# Fitting a minibinder to a Herbaspirillum nucleotide-binding protein

A phenylalanine on one of the target's helices sits in the middle of this site, with acidic side chains close on either side. The target is a nucleotide-binding protein from Herbaspirillum, or possibly one domain of it, and the binder is a helical protein of 63 residues. All structures and binding effects here are computed, and none is measured.

Target sequence: MAKVYISDTNIWIDFHHASLLNELFKLPFSLCCTEFVAFELDEPDLKPLIQLGLIIEPLSGEEIQQLEQLTQQHNNPSLADMSCYYLAKERQMPLLTGDGKLRTLAKNESVQVHGALWLLDQLVAHKVVLPNRAAAALQTMLDNNARLPAAECRIRFEHWN

Starting binder: MKTEKEMEELVKKNPPEFLKYYISIYLKLRKAFENGDEEEFIKLKKKYKEAKEVYYRIAIKNQ

This is the structural model for those sequences.
Amino acid sequence: MAKVYISDTNIWIDFHHASLLNELFKLPFSLCCTEFVAFELDEPDLKPLIQLGLIIEPLSGEEIQQLEQLTQQHNNPSLADMSCYYLAKERQMPLLTGDGKLRTLAKNESVQVHGALWLLDQLVAHKVVLPNRAAAALQTMLDNNARLPAAECRIRFEHWN
Amino acid sequence: MKTEKEMEELVKKNPPEFLKYYISIYLKLRKAFENGDEEEFIKLKKKYKEAKEVYYRIAIKNQ
């Protein structure tokens, strides 16, 4: 059974802007999000993502209660963001996020964390996209205000151009 | 469902109760999604995103 990565909302937005949503689902692992993330998506729209293979992970009533308590304890970041962290921790799934607060929470609980740059690395490594297309996608993400670490972006541009 | 002003007042007065309200919207969205009720889903999604924006503006942005 393929490993399943849980993603926050911004990953979907970033890869939508970069026109790489189809390519994400060609990677040799599965992608999921919580219902809280799925239900807030406009661009990209949810239905096309489901058709591509997006897994939507529901929370049970008990899990929703635990998520509610957790969200109150952490100075109420968005429920969608907290749902990603909660599910990653509870089901021992790696988390895809660029959000610093979520990264810190995940690190403290030994949850594996990756972001958009790691996903681009995976697309190149698995030969889903050529390096020059990954560089163009990264530039498009930056042009659309993706918050990505500048030094790490420069390394990729140097390698992929 | 609550108006934007009612939501703003609730976030300021009782953030835990606002969170319960937000979860109630989510549960209605789940039901509409499961039932294939696209019109109801779109209507509820608008309120869901509005509630998120109100919370961000009142509780997070102003800290």
């Amino acid at each position: 059974m393929a490993k399943v990565y849980i993603s926050d909302t911004n990953i979907w937005i970033d890869f939508h802007h970069a026109s790489l949503l189809n390519e994400l689902f060609k990677l040799p692992f599965s992608l999921c999000c919580t219902e809280f993330v799925a239900f807030e998506l406009d661009e990209p729209d949810l239905k096309p993502l489901i058709q591509l293979g997006l897994i939507i992970e529901p929370l049970s009533g008990e899990e929703i209660q635990q998520l509610e308590q957790l969200t109150q304890q952490h100075n109420n970041p968005s429920l969608a963001d907290m749902s990603c962290y909660y599910l990653a921790k509870e089901r021992q799934m790696p988390l895809l996020t660029g959000d610093g607060k979520l990264r810190t929470l995940a690190k403290n609980e030994s949850v594996q964390v990756h972001g958009a740059l790691w996903l681009l690395d995976q697309l190149v490594a698995h030969k889903v996209v050529l390096p020059n297309r990954a560089a163009a996608a990264l530039q498009t993400m930056l042009d659309n205000n993706a918050r990505l670490p500048a030094a790490e972006c420069r390394i990729r541009f140097e390698h992929w151009n | 469902m609550k108006t934007e002003k009612e939501m703003e007042e609730l976030v300021k007065k009782n953030p835990p109760e606002f969170l319960k309200y937000y979860i109630s919207i989510y549960l209605k969205l789940r039901k509409a999604f499961e039932n294939g009720d696209e019109e109801e889903f779109i209507k509820l999604k608008k309120k869901y995103k509005e509630a998120k924006e109100v919370y961000y503006r009142i509780a997070i942005k102003n800290q």

That phenylalanine is the target's Phe39, flanked by Glu35, Glu40 and Asp42. The binder faces it with helix 2, which carries positions 16 to 33, and helix 3, which carries positions 38 to 60. Each design is made from the best design so far and compared with it. The residues being changed are always the binder's, and the partners they touch are the target's.

## R30I + F41L + K45E + Q63N

Arg30 forms a salt bridge with Glu35 and a hydrogen bond to the backbone of Leu59. Phe41 rests on Phe39, Lys45 pairs with Asp42, and Gln63, at the chain's end, grazes Asn75. Predicted affinity is far lower, and the binder cannot be placed reliably. Removing two positive charges from an acidic patch, and making one of them negative, is the likely cause.

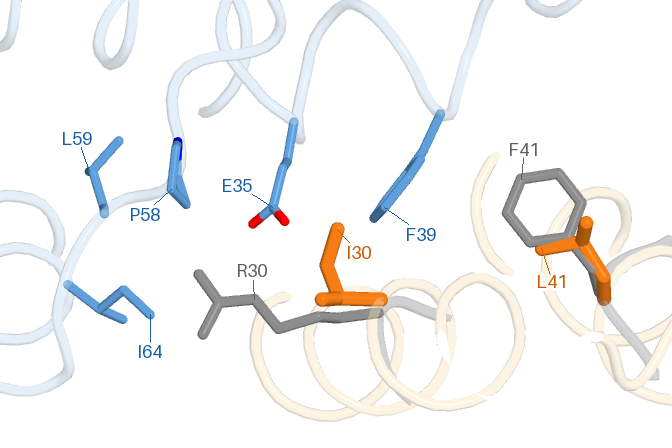
R30I + F41L laid onto the earlier pose near the target's Glu35, Phe39 and Leu59, with old side chains gray, new ones orange and target residues blue. Here and below, any dashes link polar atoms that lie close in one sampled model; some don't hold up in repeat predictions, and the text doesn't count them.

## L19N + Y26L + Y48M

Leu19 nestles among Glu68, Thr71, Gln72 and Leu79. Tyr26 hydrogen-bonds to Glu35 and covers Phe36, Phe39 and Ile64, while Tyr48 bonds to the Phe36 backbone. This design has lower predicted affinity. Asn19 only brushes Thr71, Leu26 keeps just Phe36, and Met48 cannot make the hydrogen bond. The smaller side chains probably leave the surface underfilled.

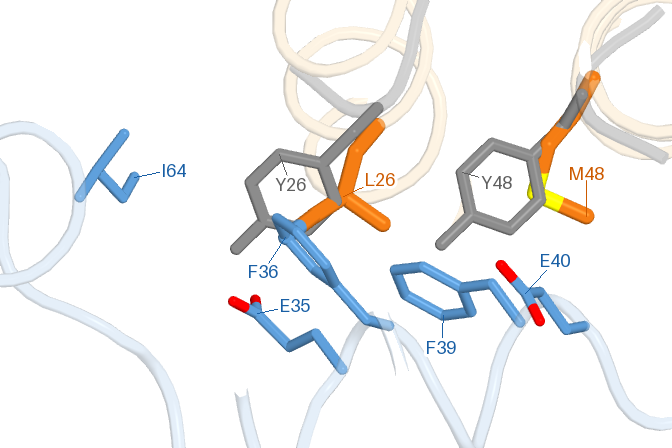
Y26L + Y48M beside the target's Glu35, Phe36, Phe39 and Glu40.

## I23E + Y26F + R30G

All three lie along one face of helix 2: Ile23 meets Ile64 and Glu68, and Tyr26 and Arg30 share Glu35. Predicted affinity comes out much lower, with no dependable model of the complex. Plausibly, Glu35 is left without polar partners, Glu23 is repelled by Glu68, and glycine loosens the helix.

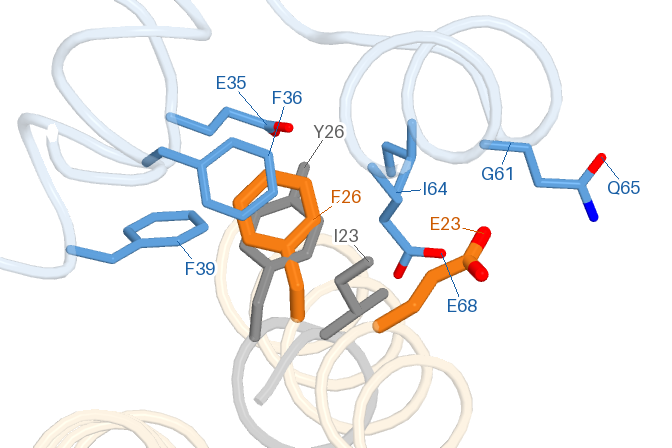
Y26F + I23E near the target's Glu35, Phe36, Ile64 and Glu68.

## F33W + Y55E + A59D

Phe33 lies against Phe39 and Leu46. On helix 3, Tyr55 skims Asn75 and Ala59 has no lasting partner. Predicted affinity is higher, and all three changes are carried forward.

Trp33 keeps the old contacts and extends to Lys47 and Ile50, as suits a broader ring on a largely hydrophobic patch. Glu55 meets Ser78 and hydrogen-bonds to the backbone of Leu79, while Asp59 makes only glancing contact. The first two look the likelier contributors, though neither is tested alone.

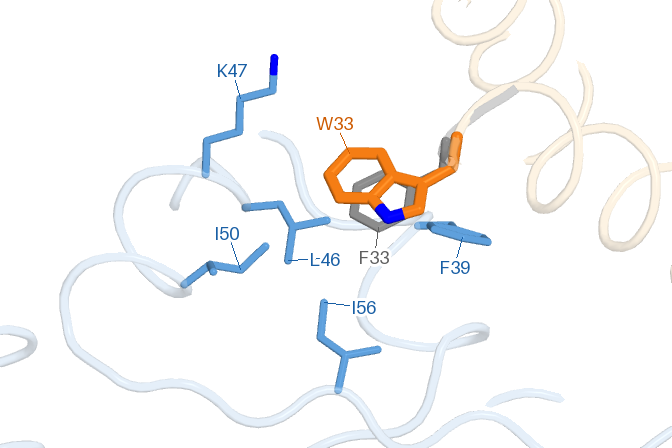
F33W among the target's Phe39, Leu46, Lys47 and Ile50.

## Y26M + F41Y + D59I + Q63N

Tyr26 bonds to Glu35 and covers the neighboring phenylalanines, and Phe41 touches Phe39. Asp59 and Gln63 hover at the target loop around Asn76. The result is a higher predicted affinity, making this the best design so far.

Met26 gives up the hydrogen bond but still spans Glu35, Phe36 and Phe39, and Tyr41 stays on Phe39. Ile59 and Asn63 settle against Asn75, and the binder's Ile60 now lies against Asn76. A snugger fit at that loop may explain the gain, perhaps helped by methionine's flexibility.

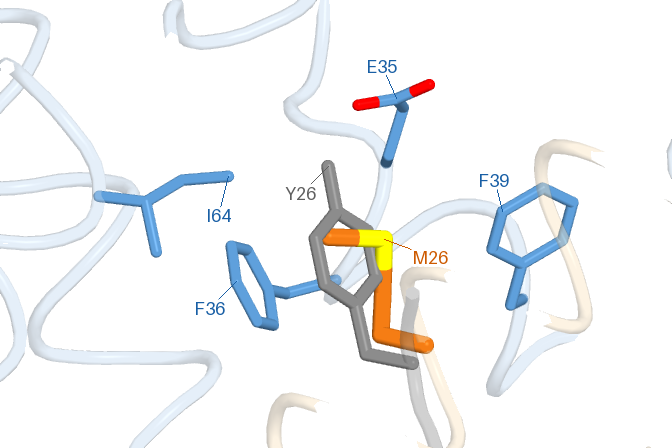
Y26M beside the target's Glu35, Phe36, Phe39 and Ile64.

## K20R + Y48F + I59T + I60V

Lys20 pairs with Glu68, Tyr48 bonds to the Phe36 backbone, and Ile59 and Ile60 hold the loop from Asn75 to Ser78. Here predicted affinity is lower. Arg20 preserves the salt bridge, but Phe48 has no hydroxyl to donate, Thr59 hardly reaches Asn75, and Val60 lets go of Asn76. Several small losses seem to add up.

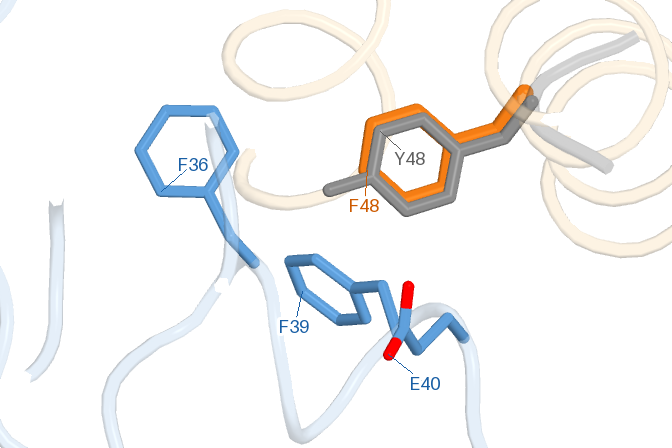
Y48F next to the target's Phe36, Phe39 and Glu40.

## K45I + K52Y + E55A

Lys45 binds Asp42 and the backbone of Leu41, Lys52 pairs with Glu40, and Glu55 bonds to the Leu79 backbone. Predicted affinity is far lower, and no trustworthy pose emerges. Helix 3 probably cannot spare all these polar links at once.

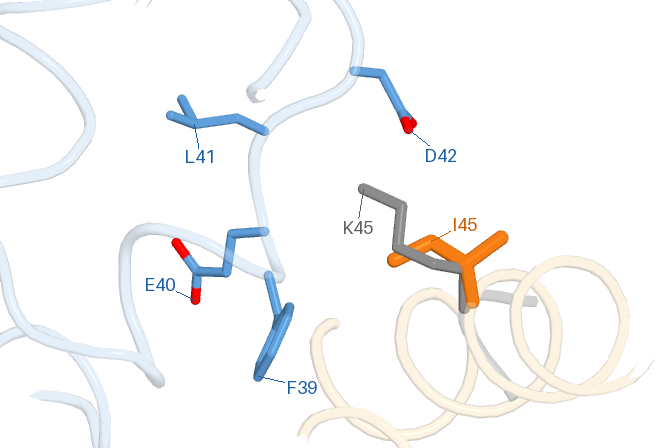
K45I laid onto the earlier pose, near the target's Phe39, Glu40, Leu41 and Asp42.

## P16S + I23M + L27F + K45P

Pro16 touches Gln72, Ile23 sits between Ile64, Glu68 and Leu79, Leu27 grazes Ile64, and Lys45 holds Asp42. The changes leave predicted affinity much lower. Helix 2 actually gains contacts, with Ser16 bonding to Gln72, Met23 reaching Phe36 and Leu67, and Phe27 resting on Ile64. Pro45 is the main suspect, since it loses the lysine's partners and may distort helix 3.

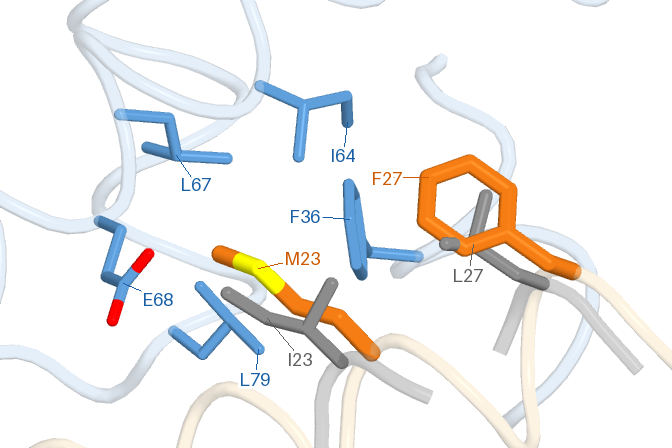
I23M + L27F near the target's Phe36, Ile64, Leu67, Glu68 and Leu79.

## L29I + K52M + E55L + I60L

Leu29 contacts Phe39, Lys52 pairs with Glu40, Glu55 meets Ser78 and Leu79, and Ile60 meets Asn76 and Ser78. A far lower predicted affinity follows. Ile29 and Met52 stay in contact, minus the salt bridge, but Leu55 and Leu60 find no stable partner. The end of helix 3 appears to come away from the target loop.

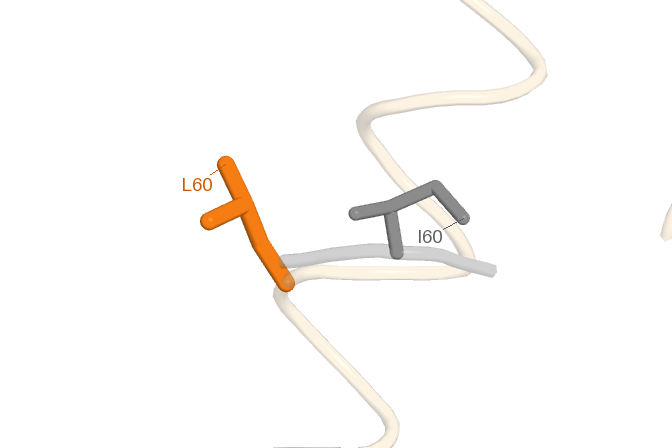
I60L with the old binder laid onto the new pose, and no target residue near enough to draw.

## M26Y + L29E + E55N + N63D

Met26 and Leu29 both cover Phe39, Glu55 bonds to the Leu79 backbone, and Asn63 touches Asn75. Predicted affinity is much lower, and the binder's position is uncertain. Tyrosine at 26 was compatible with a well-defined pose earlier, so suspicion falls more on a charge beside the Phe39 ring or on the loss of Glu55.

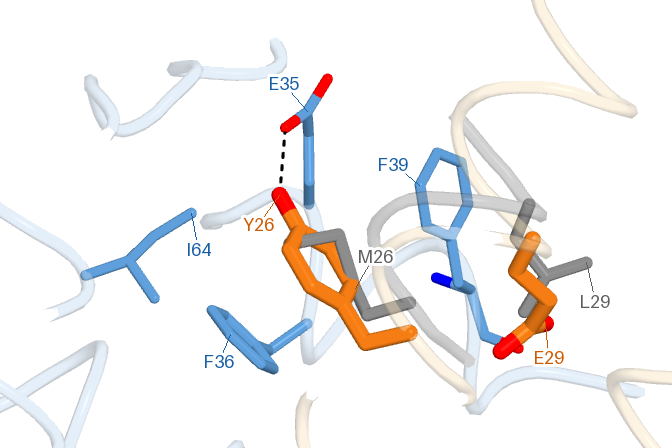
M26Y + L29E near the target's Glu35, Phe36 and Phe39.

## I23V + R30K + K52F + E55F

Ile23 reaches Leu79, Arg30 links Glu35 with the Leu59 backbone, Lys52 pairs with Glu40, and Glu55 bonds to Leu79. Predicted affinity ends up far lower. Val23 trades Leu79 for Phe36, Lys30 keeps the salt bridge without the backbone bond, and both new phenylalanines lean on Ser78. Their bulk seems a poor substitute for the lost polar contacts.

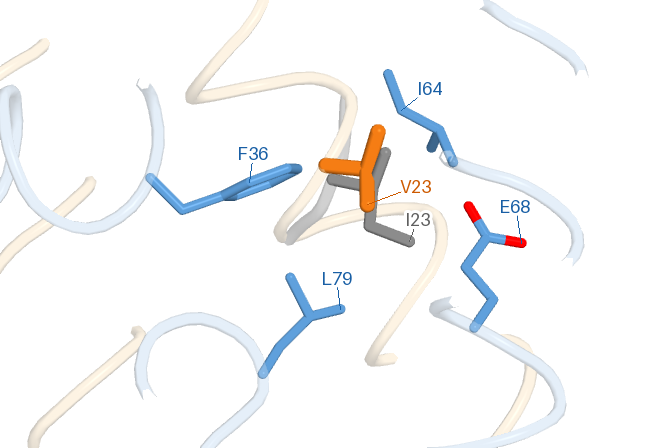
I23V among the target's Phe36, Ile64, Glu68 and Leu79.

## R30W + Y41H + Y48H + I60L

Arg30 holds Glu35, Tyr41 and Tyr48 both touch Phe39, and Ile60 lies against Asn76 and Ser78. For this design, predicted affinity is much lower. Trp30 reaches Ile56 but cannot form the salt bridge, and His48 retains only Glu40. His41 and Leu60 stay against their partners, while the binder's Met26 slips off Glu35 and Phe39, which suggests a disturbed central fit.

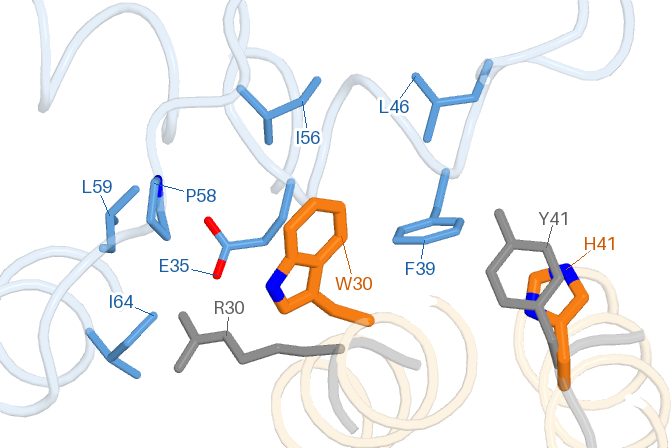
R30W + Y41H around the target's Glu35, Phe39, Leu46 and Ile56.

## K20N + K45I + E55D

Lys20 and Lys45 form salt bridges to Glu68 and Asp42, and Glu55 reaches the Leu79 backbone. Together the changes give a far lower predicted affinity. Asn20 loses contact, Ile45 keeps only Phe39, and Asp55 scarcely reaches Leu79. Aspartate has glutamate's charge but is a carbon shorter, so reach may matter at 55, although the missing lysines could also explain the result.

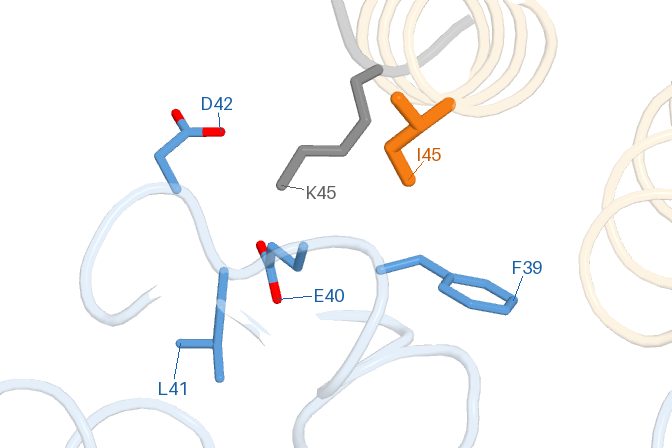
K45I beside the target's Phe39, Glu40, Leu41 and Asp42.

## Y22F + K28E + K52G + I58Y

Tyr22 rests on Leu79 and Lys52 pairs with Glu40, whereas Lys28 and Ile58 have no regular target partner. Predicted affinity is essentially unchanged, and the changes are not kept. Phe22 still meets Leu79, and the other three new residues stay clear of the target. The Lys52 salt bridge looks dispensable here, perhaps because the binder's Lys49 moves onto Glu40.

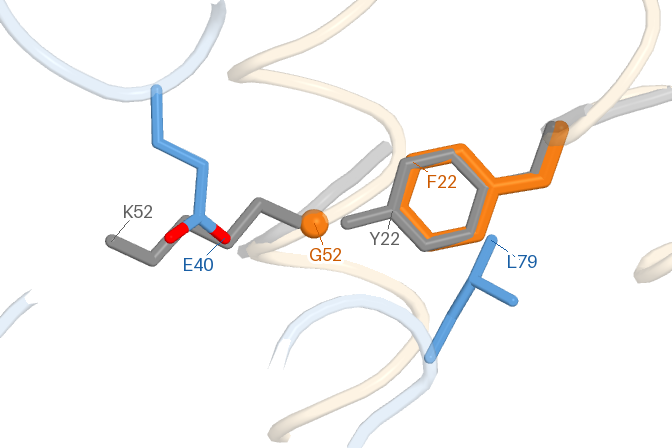
Y22F + K52G with the target's Glu40 and Leu79.

## Y22Q + L29F + K45V + K52I

Tyr22 touches Leu79, Leu29 touches Phe39, and the two lysines pair with Asp42 and Glu40. Predicted affinity is lower. The binder shifts, and although all four new side chains touch the target, both salt bridges go, along with the one from the binder's Lys20 to Glu68. Since Lys52 could be spared before, Lys45 is probably the costlier of the two replaced lysines.

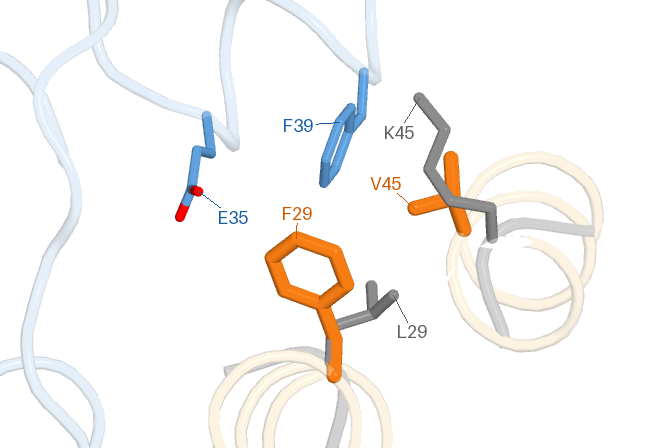
K45V + L29F near the target's Glu35 and Phe39, with the old binder laid onto the new pose.

## L19F + K20R + R30K + K45E

Leu19 fills the space between Glu68, Thr71, Gln72 and Leu79, while Lys20, Arg30 and Lys45 pair with Glu68, Glu35 and Asp42. The predicted affinity is far lower. Phe19 just skims Thr71, Arg20 makes no salt bridge this time, and Lys30 again misses the Leu59 backbone. Glu45 sits close to Asp42, probably turning attraction into repulsion.

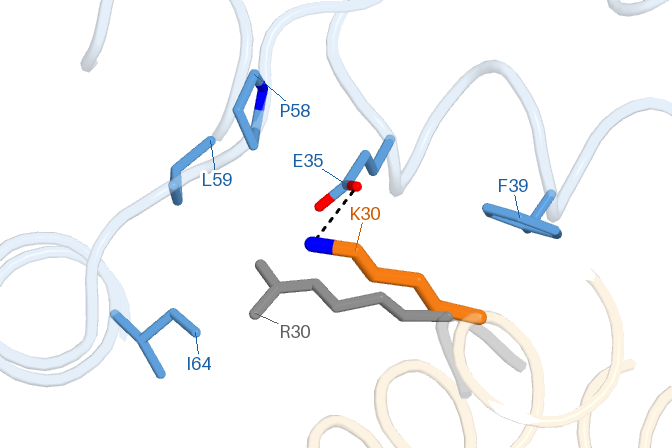
R30K near the target's Glu35, Phe39 and Leu59.

## L19F + M26F + L29Y + Y48H

Leu19 sits against Thr71 and its neighbors, and Met26, Leu29 and Tyr48 surround Phe39. This combination is much lower in predicted affinity. Phe26 keeps methionine's partners and Tyr29 adds a bond to the Phe39 backbone, but Phe19 makes only light contact and His48 again keeps just Glu40. The losses at 19 and 48 plausibly outweigh the new bond.

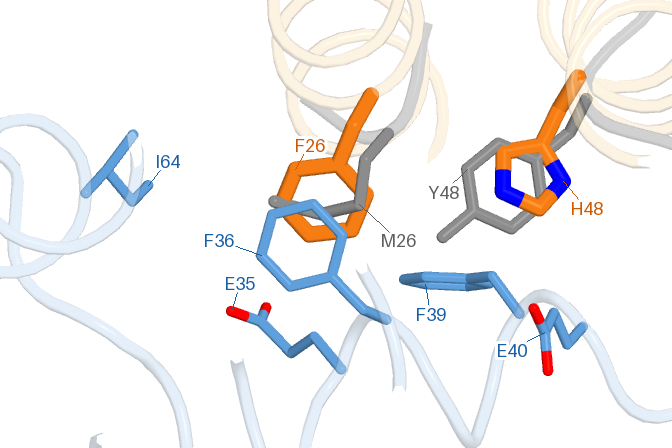
M26F + Y48H beside the target's Glu35, Phe36, Phe39 and Glu40.

## I23F + Y48K + N63E

Ile23 contacts Ile64, Glu68 and Leu79, Tyr48 bonds to the Phe36 backbone, and Asn63 touches Asn75. Predicted affinity proves far lower. Phe23 adds Phe36 and Leu67, but the binder's Leu19 and Lys20 lose their hold on Glu68, as if the ring wedges the helices apart. Lys48 swaps the backbone bond for a salt bridge to Glu40, and Glu63 disengages.

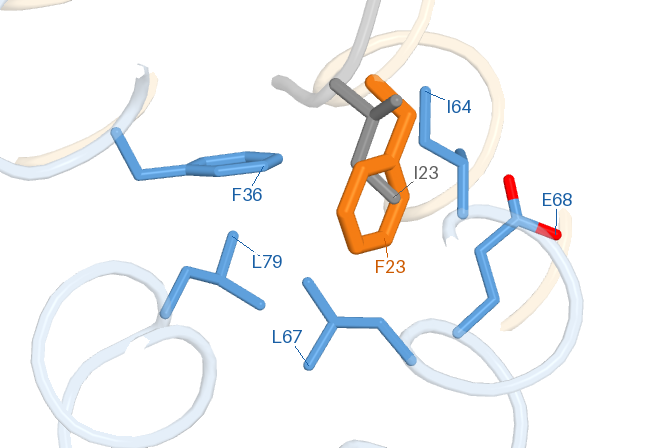
I23F among the target's Phe36, Ile64, Leu67, Glu68 and Leu79.

## L19K + L29F + K49E

Leu19 lies against Glu68, Thr71, Gln72 and Leu79, Leu29 covers Phe39, and Lys49 pairs with Asp42. Predicted affinity is much lower. Phe29 stays on Phe39, but Lys19 only brushes its surroundings and Glu49 brings a negative charge up to Asp42. Poor packing and repulsion probably both contribute.

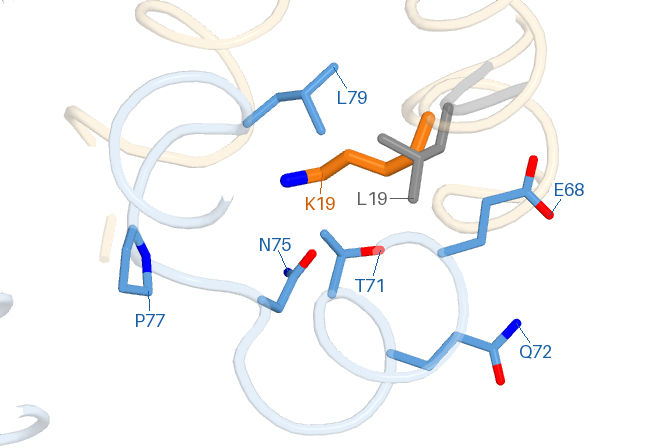
L19K near the target's Glu68, Thr71, Gln72 and Leu79.

## The best design overall

The best design combines Y26M + F33W + F41Y + Y55E + A59I + Q63N, with position 59 reached by way of aspartate. Its predicted affinity is far higher than that of the starting binder, and its interface is modelled with confidence.

Final binder: MKTEKEMEELVKKNPPEFLKYYISIMLKLRKAWENGDEEEYIKLKKKYKEAKEVEYRIIIKNN

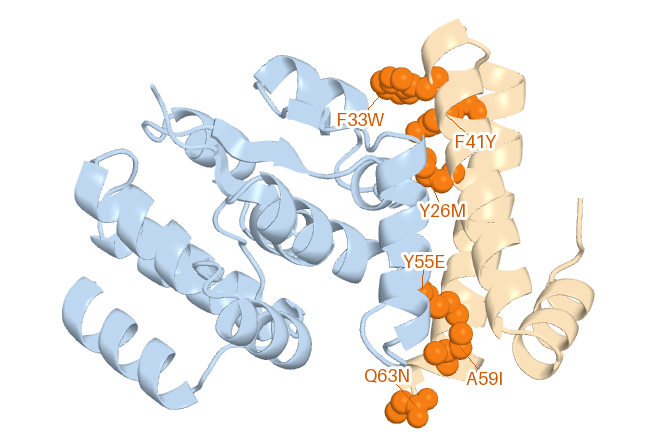
The whole final complex, with the target pale blue, the binder pale orange and the side chains that differ from the start as orange spheres.

## What this target wants

No change is tested alone, so these preferences are inferred from combinations. The predictions favor hydrophobic cover for the target's Phe36 and Phe39, supplied by the binder's Met26, Leu29, Tyr41 and Tyr48, with the broad Trp33 extending to Leu46 and Ile50. Tyrosine suits 48 because it both packs and bonds to backbone. Farther along helix 2, medium-sized aliphatic residues, Leu19 and Ile23, fit best against the target's Glu68 and Leu79.

For the target's acids, the predictions favor positive partners on the binder: Arg30 for Glu35, Lys45 and Lys49 for Asp42, and Lys20 for Glu68. Arginine at 30 also reaches the backbone of the target's Leu59, which lysine does not. At the target's stretch from Asn75 to Leu79, they favor glutamate at binder position 55, isoleucines at 59 and 60, and asparagine at 63. Binder positions 22, 28, 52 and 58 appear to allow some freedom.

The predictions argue against acidic residues at binder positions 23, 29, 45 and 49, aromatic rings at 19 and 23, and replacing Arg30, Lys45, Tyr48 or Glu55, even with a close chemical relative.